# A nanobody against a bacterial PIN domain protein

The nanobody covers a mostly helical surface of a bacterial PIN domain protein, where a tyrosine and several aliphatic side chains lie among positively charged lysines. Every structure and outcome described here is computed, and nothing has been measured.

Target sequence: MLIYLDNCCFNRPFDNQSQLKIEVESKAKLLIQAKILNKEYELCWSYMLDYENSINPFTDRKNRISKWKQLSSVNCDKKNKAIIEISKGLLEKGLKIKDSVHVACAIYCKCEYFITTDMGILNKKVDDIKIVDPLEFIRRENL

Starting nanobody: QVQLVESGGGLVQPGRSLRLSCAASGYTLRGSEVAWYRQAPGKQRELVASILGDDLTDYADSVKGRFTISRDNGKNTVYLQMNSLKPEDTAVYYCNVEDINYWGQGTQVTVSS

Predicted complex (target, then binder):
């Protein structure tokens, strides 16, 4: 199974545990990451993930995310006309411009799931790929 | 240190055009997401246009077809060409580098008879 993780799914859990949803989502992220490390899921990478990591101001997070790139089995490493065309269609559905490129890369590489915690993506009607948060992924895959 | 300097605002009559510039120093705009926002008195700041790389642009419905966002990477500058200006376009226009959430000080655009 090939999956695409939005940049938010690589971050450490918040230290503030006043919000139960955030805590449970953090545990779900760690489980998904463990499944990737165990080679149970294949990780898709993209030039858009590279770009977002390149501007990450936190060096320890930047280095940790770069290690995840090394674990990827599919890399959408350059934009092309097909990705741009998919992105334009996603902009019409109301996604933000960077989000449209992330989802377009996942669709182009034929990922089964796009996993994100961004409500701006989760709330849109995108039919070409399963867009789920980490908890919904765990539920659908019976983990 | 990052600096964003907006310029090109002013007082113009309805139907006229203005070109706003956002020149950056201390940060390379090439490939980044840069956006223009505007804020009218008593209103919330709203997205007007954004550009990512050279290939993707997005516009608010209220300005679509009249405004064009573009970039000149050689000058490290992003532009907003504003045609067919209406009194409703009166606002302070701000340049924002979305990647680092950095804002310029804004430039006033006033469209009035």
């Amino acid at each position: 199974m090939l999956i695409y993780l939005d940049n938010c799914c690589f971050n450490r859990p918040f230290d503030n545990q006043s919000q139960l949803k955030i805590e449970v989502e953090s545990k779900a992220k760690l489980l998904i990451q463990a499944k990737i490390l165990n080679k149970e899921y294949e990780l898709c990478w993209s030039y858009m993930l590279d770009y977002e990591n390149s501007i990450n101001p936190f060096t320890d997070r930047k280095n940790r995310i770069s290690k995840w790139k090394q674990l990827s089995s599919v890399n959408c490493d350059k934009k092309n006309k097909a990705i741009i065309e998919i992105s334009k269609g996603l902009l019409e559905k109301g996604l933000k411009i960077k989000d449209s490129v992330h989802v377009a890369c996942a669709i182009y590489c034929k990922c089964e799931y796009f996993i994100t915690t961004d409500m701006g993506i989760l709330n849109k009607k995108v039919d070409d790929i399963k867009i789920v948060d980490p908890l919904e992924f765990i539920r659908r895959e019976n983990l | 240190q990052v600096q964003l300097v907006e310029s090109g605002g002013g007082l113009v009559q309805p139907g006229r055009s203005l070109r706003l510039s956002c020149a950056a120093s201390g940060y390379t705009l090439r490939g980044s997401e840069v956006a223009w926002y505007r804020q009218a008195p008593g209103k919330q700041r709203e997205l007007v246009a954004s550009i990512l790389g050279d290939d993707l642009t997005d516009y608010a419905d209220s300005v679509k077809g009249r405004f064009t966002i573009s970039r000149d990477n050689g000058k490290n500058t992003v532009y907003l060409q504003m045609n067919s200006l209406k009194p409703e376009d009166t606002a302070v226009y701000y340049c924002n580098v979305e990647d680092i959430n950095y804002w310029g000080q804004g430039t006033q655009v006033t469209v009035s008879s």

Residues are numbered sequentially along each chain, not by an antibody scheme. Each variant is made from the best design so far, called the incumbent, and compared with it.

## 1. S32G

Binder S32, in CDR1, grazes target Y51. Is S32G predicted to retain, exceed or fall short of the starting design's binding?

It exceeds it and becomes the incumbent. The glycine still only grazes Y51, while binder E98 gains a salt bridge to target K98. Removing the side chain may let the neighbouring loops settle more favorably.

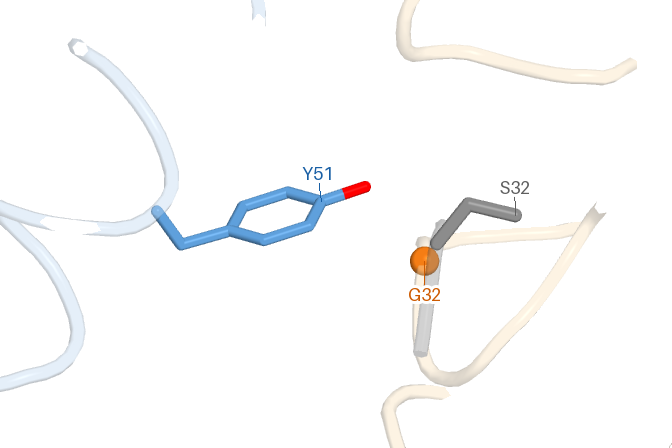
S32G is shown near target Y51, with the old side chain in gray, the new in orange and target residues in blue. These views use one predicted model apiece and draw its polar contacts as dashes; the description keeps to bonds found in a majority of the models.

## 2. D99E

In CDR3, binder D99 lies against target Y51 and I55, hydrogen-bonds to Y51 and forms a salt bridge with K98. Would D99E be expected to raise or lower binding?

Lower it, most likely, so D99 stays. Glutamate keeps the Y51 and I55 contacts but loses the salt bridge, perhaps because its extra carbon misplaces the charge.

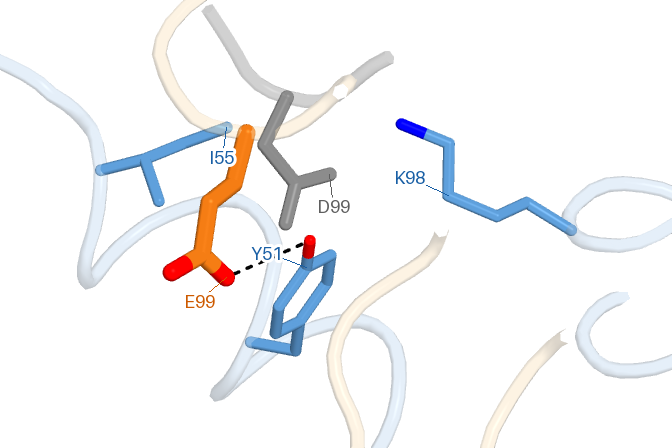
D99E is shown with target Y51, I55 and K98.

## 3. E33L

Binder E33, in CDR1, rests against target I97. Does E33L show enhanced predicted affinity?

No, it is comparable, and the incumbent stands. Leucine contacts target I97 and K98, its backbone hydrogen-bonds to Y51, and binder L52 reaches target M48. These gains may be offset by giving up an acid near a lysine.

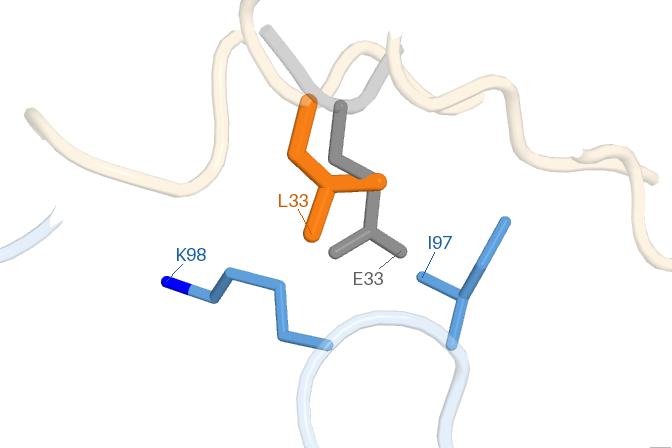
E33L is shown with target I97 and K98.

## 4. G32D

Binder G32 has only faint contact with target Y51. Does modelled binding with G32D match, exceed or fall short of the incumbent's?

It falls short, and glycine stays. The aspartate hydrogen-bonds to Y51, but target K98 trades its salt bridge with binder E98 for one with binder E33. That exchange may cost more than the new bond provides.

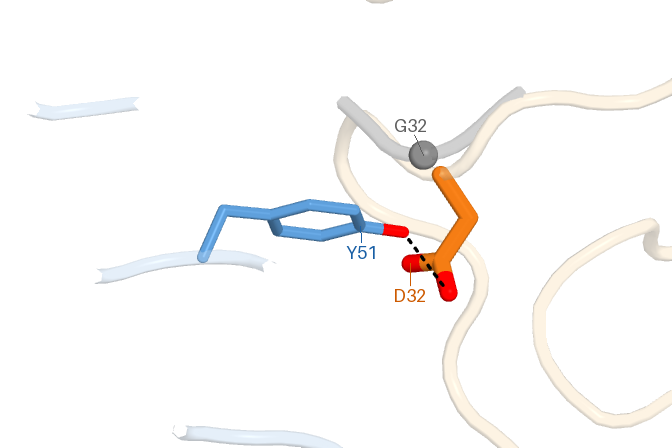
G32D is shown with target Y51.

## 5. G31D

Binder G31, in CDR1, has no consistent contact with the target. Should G31D be expected to raise or lower binding?

Raise it, most likely, and the substitution is carried forward. The aspartate merely brushes target Y51, so contacts do not explain the gain. Added negative charge may suit this lysine-bearing surface.

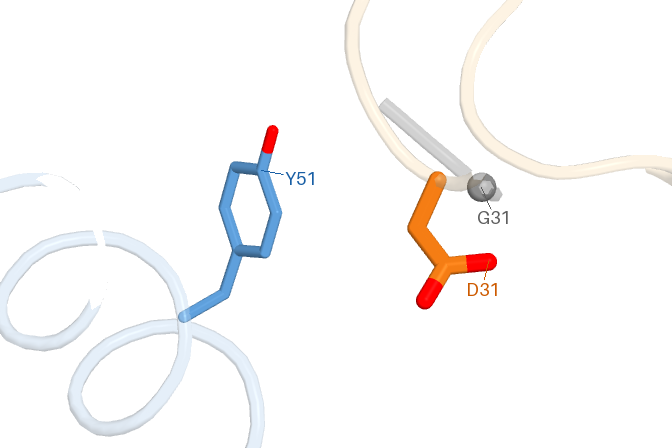
G31D is shown with target Y51.

## 6. L56S and D99S

Binder L56, in CDR2, sits against target S87, L91 and I97, while binder D99 engages target Y51, I55 and K98. Do L56S and D99S together enhance predicted affinity?

No, it is greatly diminished, and both are dropped. The variant cannot be placed reliably on the target. Serine offers neither leucine's nonpolar bulk nor aspartate's charge, and either loss could be responsible.

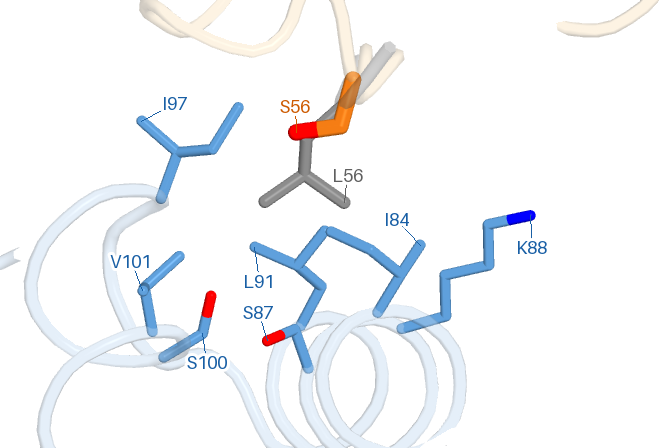
L56S is laid onto the earlier design's pose, near target S87, L91 and I97.

## 7. D31V and D55W

Binder D31 brushes target Y51, and binder D55, in CDR2, forms a salt bridge with target K79. Is D31V with D55W predicted to retain, exceed or fall short of the incumbent's binding?

It falls far short and is discarded. No dependable binding arrangement emerges. Removing both acids may weaken attraction to the target, and tryptophan may be too bulky, but the effects cannot be separated.

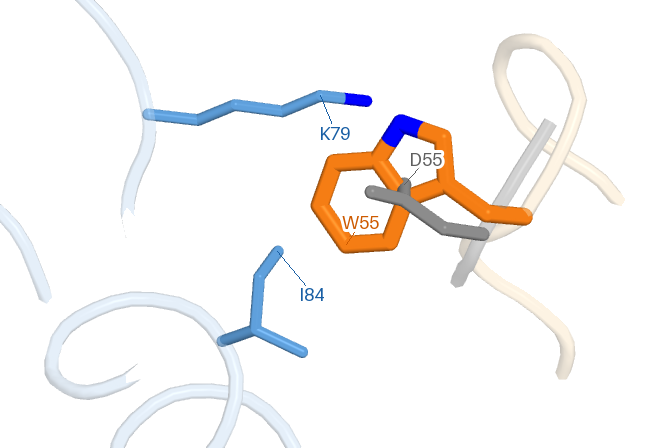
D55W is laid onto the earlier design's pose, near target K79 and I84.

## 8. D31L and L52A

Binder D31 lightly touches target Y51, while binder L52, in CDR2, leans on target I97 and K98. Would D31L with L52A be expected to raise or lower binding?

Lower it sharply, most likely, so neither is kept. The nanobody's position becomes uncertain. Alanine could leave a gap against the target, though the charge lost at binder position 31 may also matter.

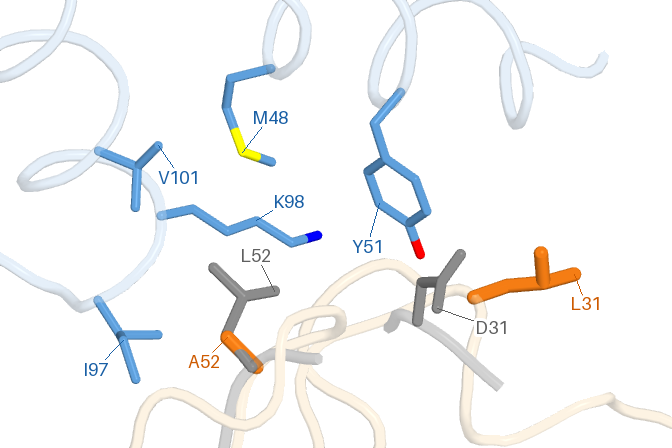
D31L and L52A are laid onto the earlier design's pose, near target Y51, I97 and K98.

## 9. G32S and L52F

The backbone of binder G32 now hydrogen-bonds to target Y51, and binder L52 contacts target I97 and K98. Does G32S with L52F show enhanced computed affinity?

No, it is diminished, and the incumbent stands. Phenylalanine adds contacts with target M48, Y51 and V101, and binder D55 reaches target I84, but serine loses the backbone bond. Undoing the earlier glycine substitution may explain the decline, although phenylalanine's own effect is unknown.

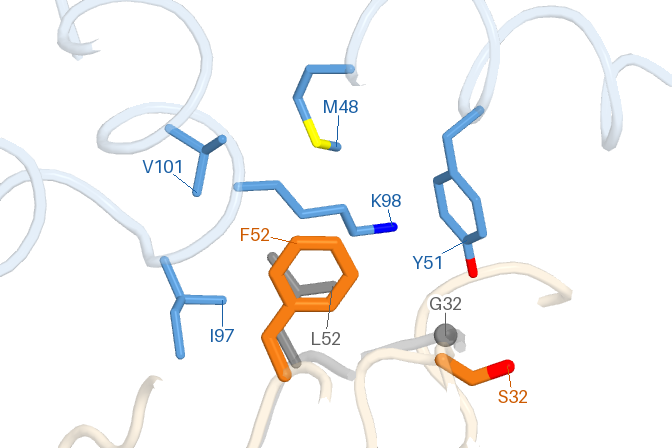
G32S and L52F are shown with target M48, Y51, I97, K98 and V101.

## 10. L52P

Binder L52 lies against target I97 and K98. Is L52P predicted to retain, exceed or fall short of the incumbent's binding?

It falls far short, so leucine stays. The modelled complex has no reliable arrangement. Proline restricts the backbone and lacks an amide hydrogen, so it may distort CDR2 as well as removing leucine's reach.

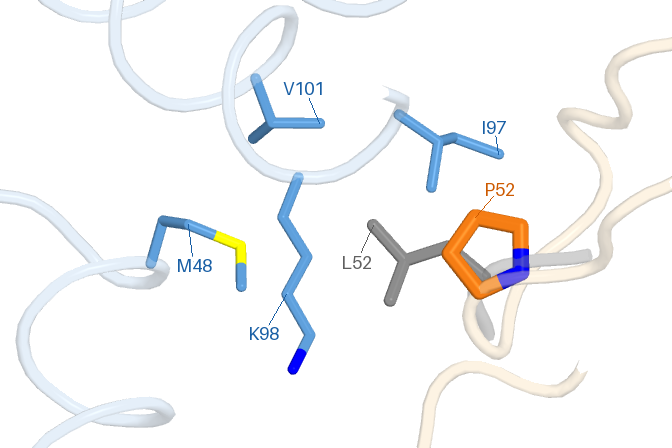
L52P is laid onto the earlier design's pose, near target M48, I97, K98 and V101.

## 11. L56I

Binder L56 nestles against target S87, L91 and I97. Would L56I be expected to raise or lower binding?

Lower it, most likely, and it is not kept. Isoleucine retains only the I97 contact. It has leucine's size but branches nearer the backbone, which suggests that shape matters here.

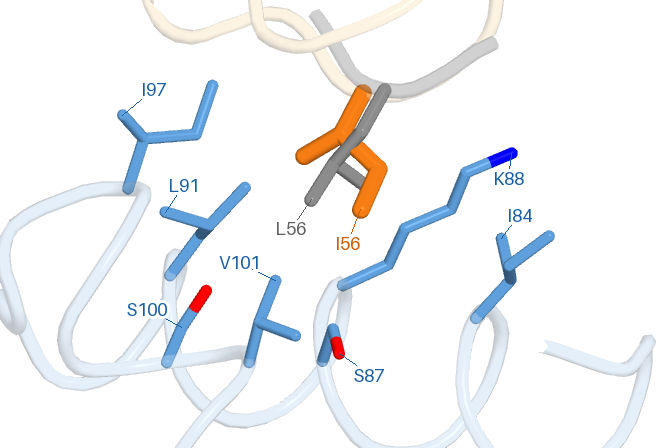
L56I is shown with target residues including S87, L91 and I97.

## 12. L52D and D58T

In CDR2, binder L52 contacts target I97 and K98, and binder D58 rests on target L91. Do L52D and D58T enhance predicted affinity?

No, it is greatly diminished, and both are dropped. No trustworthy placement is found. Burying an aspartate beside target I97 is plausibly costly, even with a lysine nearby, but D58T may contribute.

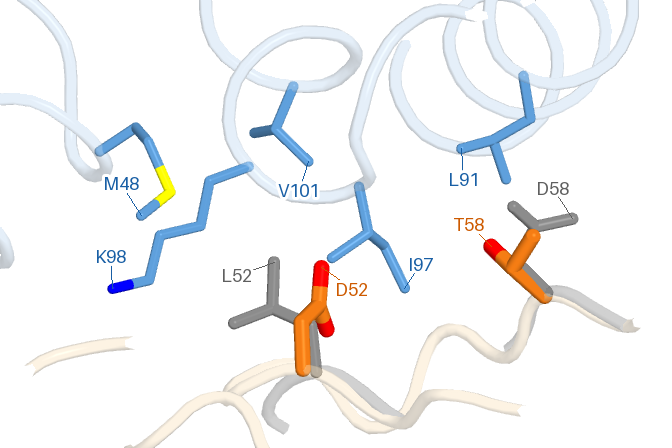
L52D and D58T are laid onto the earlier design's pose, near target L91, I97 and K98.

## 13. L56F

Binder L56 touches target S87, L91 and I97. Does modelled binding with L56F match, exceed or fall short of the incumbent's?

It falls short, and leucine stays. The ring adds target K79, I84 and V101 but loses L91, while binder L52 reaches target M48. As with isoleucine, losing L91 may signal a poorer fit, despite the wider contact.

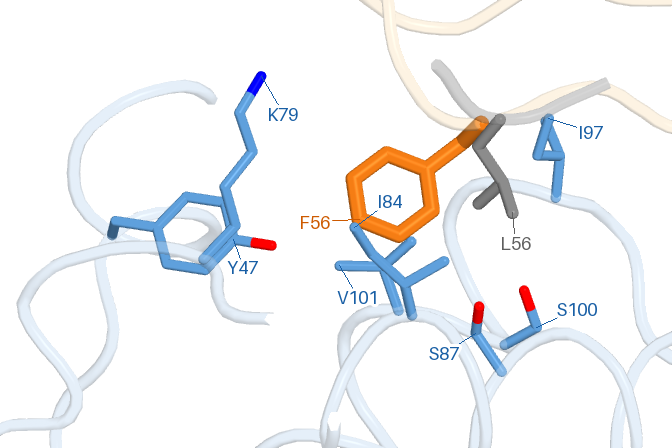
L56F is shown with target residues including K79, I84, S87, I97 and V101.

## 14. E33L and I51M

Binder E33 now lies against target I97 and K98, and binder I51, in CDR2, grazes target I97. Would E33L with I51M be expected to raise or lower binding?

Raise it, most likely, and both join the incumbent. The L33 backbone hydrogen-bonds to target Y51, while binder M51 still only grazes I97. Binder L52, D55 and L56 gain contacts with target M48, I84 and K88, respectively. Binder L52 leaves target K98, and binder D99 loses its salt bridge and its close contact with target I55.

CDR2 may sit better overall. E33L alone is neutral in an earlier design and I51M is untested alone, so neither can take the credit.

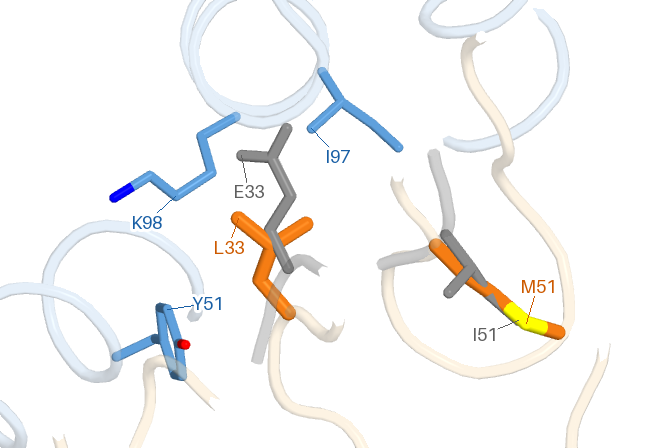
E33L and I51M are shown with target Y51, I97 and K98.

## 15. G32M

In this incumbent, binder G32 just skims target Y51. Does G32M show enhanced predicted affinity?

No, it is diminished, so glycine stays. Methionine presses against Y51, binder D55 closes on target K79, and binder D99 regains target I55 and its K98 salt bridge. However, binder D54 loses its salt bridge to target K79, and binder E98 loses its hydrogen bond to target Y51 and its contact with I55. A side chain here again seems to disturb other interactions.

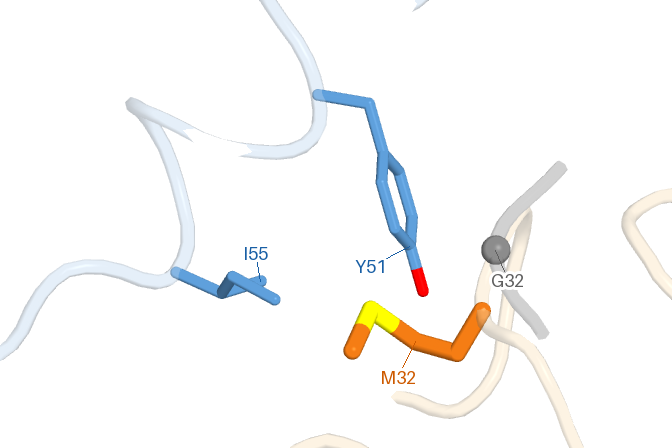
G32M is shown with target Y51 and I55.

## 16. D58M and D99N

Binder D58 rests on target L91, and binder D99 now only brushes target Y51 and I55. Is D58M with D99N predicted to retain, exceed or fall short of the incumbent's binding?

It falls short, and neither is kept. Methionine contacts target K96 instead of L91, asparagine makes no lasting contact, and binder L33 loses its backbone bond to target Y51. The lost bond or the reduced negative charge could be responsible.

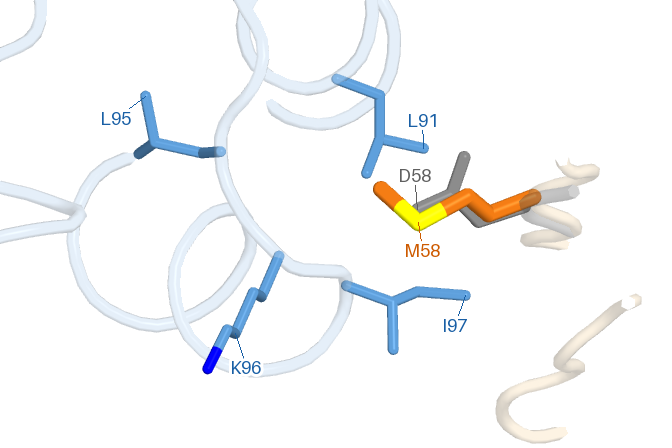
D58M is shown with target L91, L95, K96 and I97.

## 17. D99E

Binder D99 remains in faint contact with target Y51 and I55. Would D99E be expected to raise or lower this incumbent's binding?

Neither; it likely leaves binding unchanged, and D99 stays. Glutamate lies more closely against both residues without evident benefit. Its earlier penalty may be absent because D99 no longer has a salt bridge to lose.

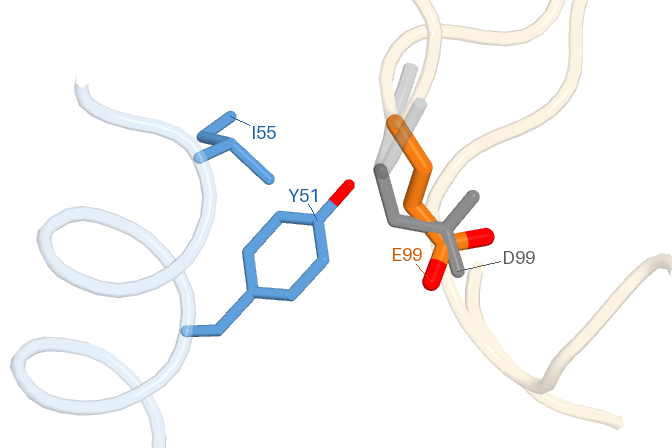
D99E is shown with target Y51 and I55.

## 18. D55R and T57D

In CDR2, binder D55 forms a salt bridge with target K79 and contacts I84, while binder T57 grazes target L91 and I97. Do D55R and T57D enhance computed affinity?

No, it is greatly diminished, and the incumbent stands. The variant finds no convincing position on the target. Arginine may repel K79, and the new aspartate may sit poorly beside nonpolar residues, but neither effect is isolated.

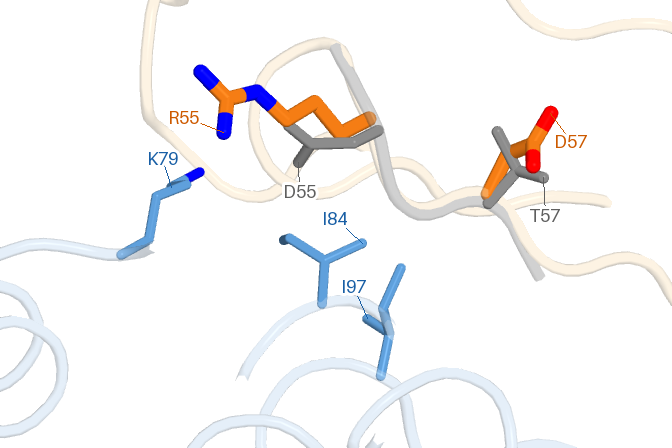
D55R and T57D are laid onto the earlier design's pose, near target K79, I84 and I97.

## Which design comes out best?

The design from variant 14 does, carrying G31D, S32G, E33L and I51M. Its predicted binding is far better than the starting design's, and its interface is modelled with moderate confidence.

Final nanobody: QVQLVESGGGLVQPGRSLRLSCAASGYTLRDGLVAWYRQAPGKQRELVASMLGDDLTDYADSVKGRFTISRDNGKNTVYLQMNSLKPEDTAVYYCNVEDINYWGQGTQVTVSS

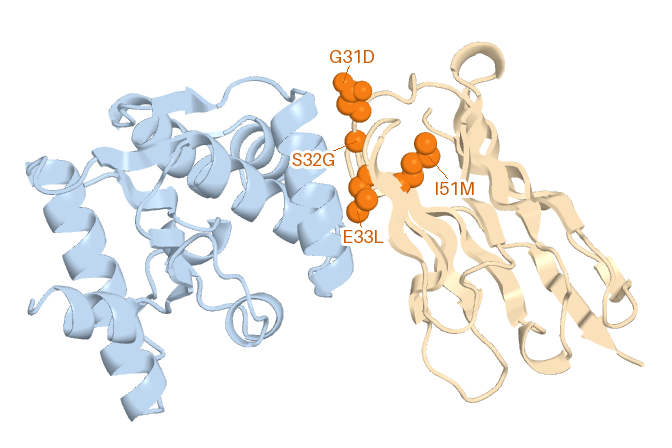
The whole final complex is shown with the target in pale blue, the binder in pale orange and side chains that differ from the start as orange spheres.

## What does this target want from a binder?

The predictions favor well-fitted nonpolar side chains flanked by acids. In CDR2, binder L52 meets target M48 and I97, and binder L56 meets target I84, S87, K88 and I97. Binder D54 and D55 pair with target K79, while binder D58 rests on target L91. In CDR3, binder E98 forms a salt bridge with target K98, hydrogen-bonds to Y51 and contacts I55. Binder position 99 accepts either acid once its own salt bridge is gone.

In CDR1, the predictions favor aspartate at 31 and glycine at 32. Binder L33, whose backbone bonds to target Y51, is favored together with binder M51.

They argue against a side chain at binder position 32, proline at 52, and isoleucine or phenylalanine at 56. Variants that remove the acids at 31, 55 or 58 also fare poorly, though each carries another substitution. Extra contact is best avoided when it displaces an existing salt bridge, hydrogen bond or snugly fitted leucine.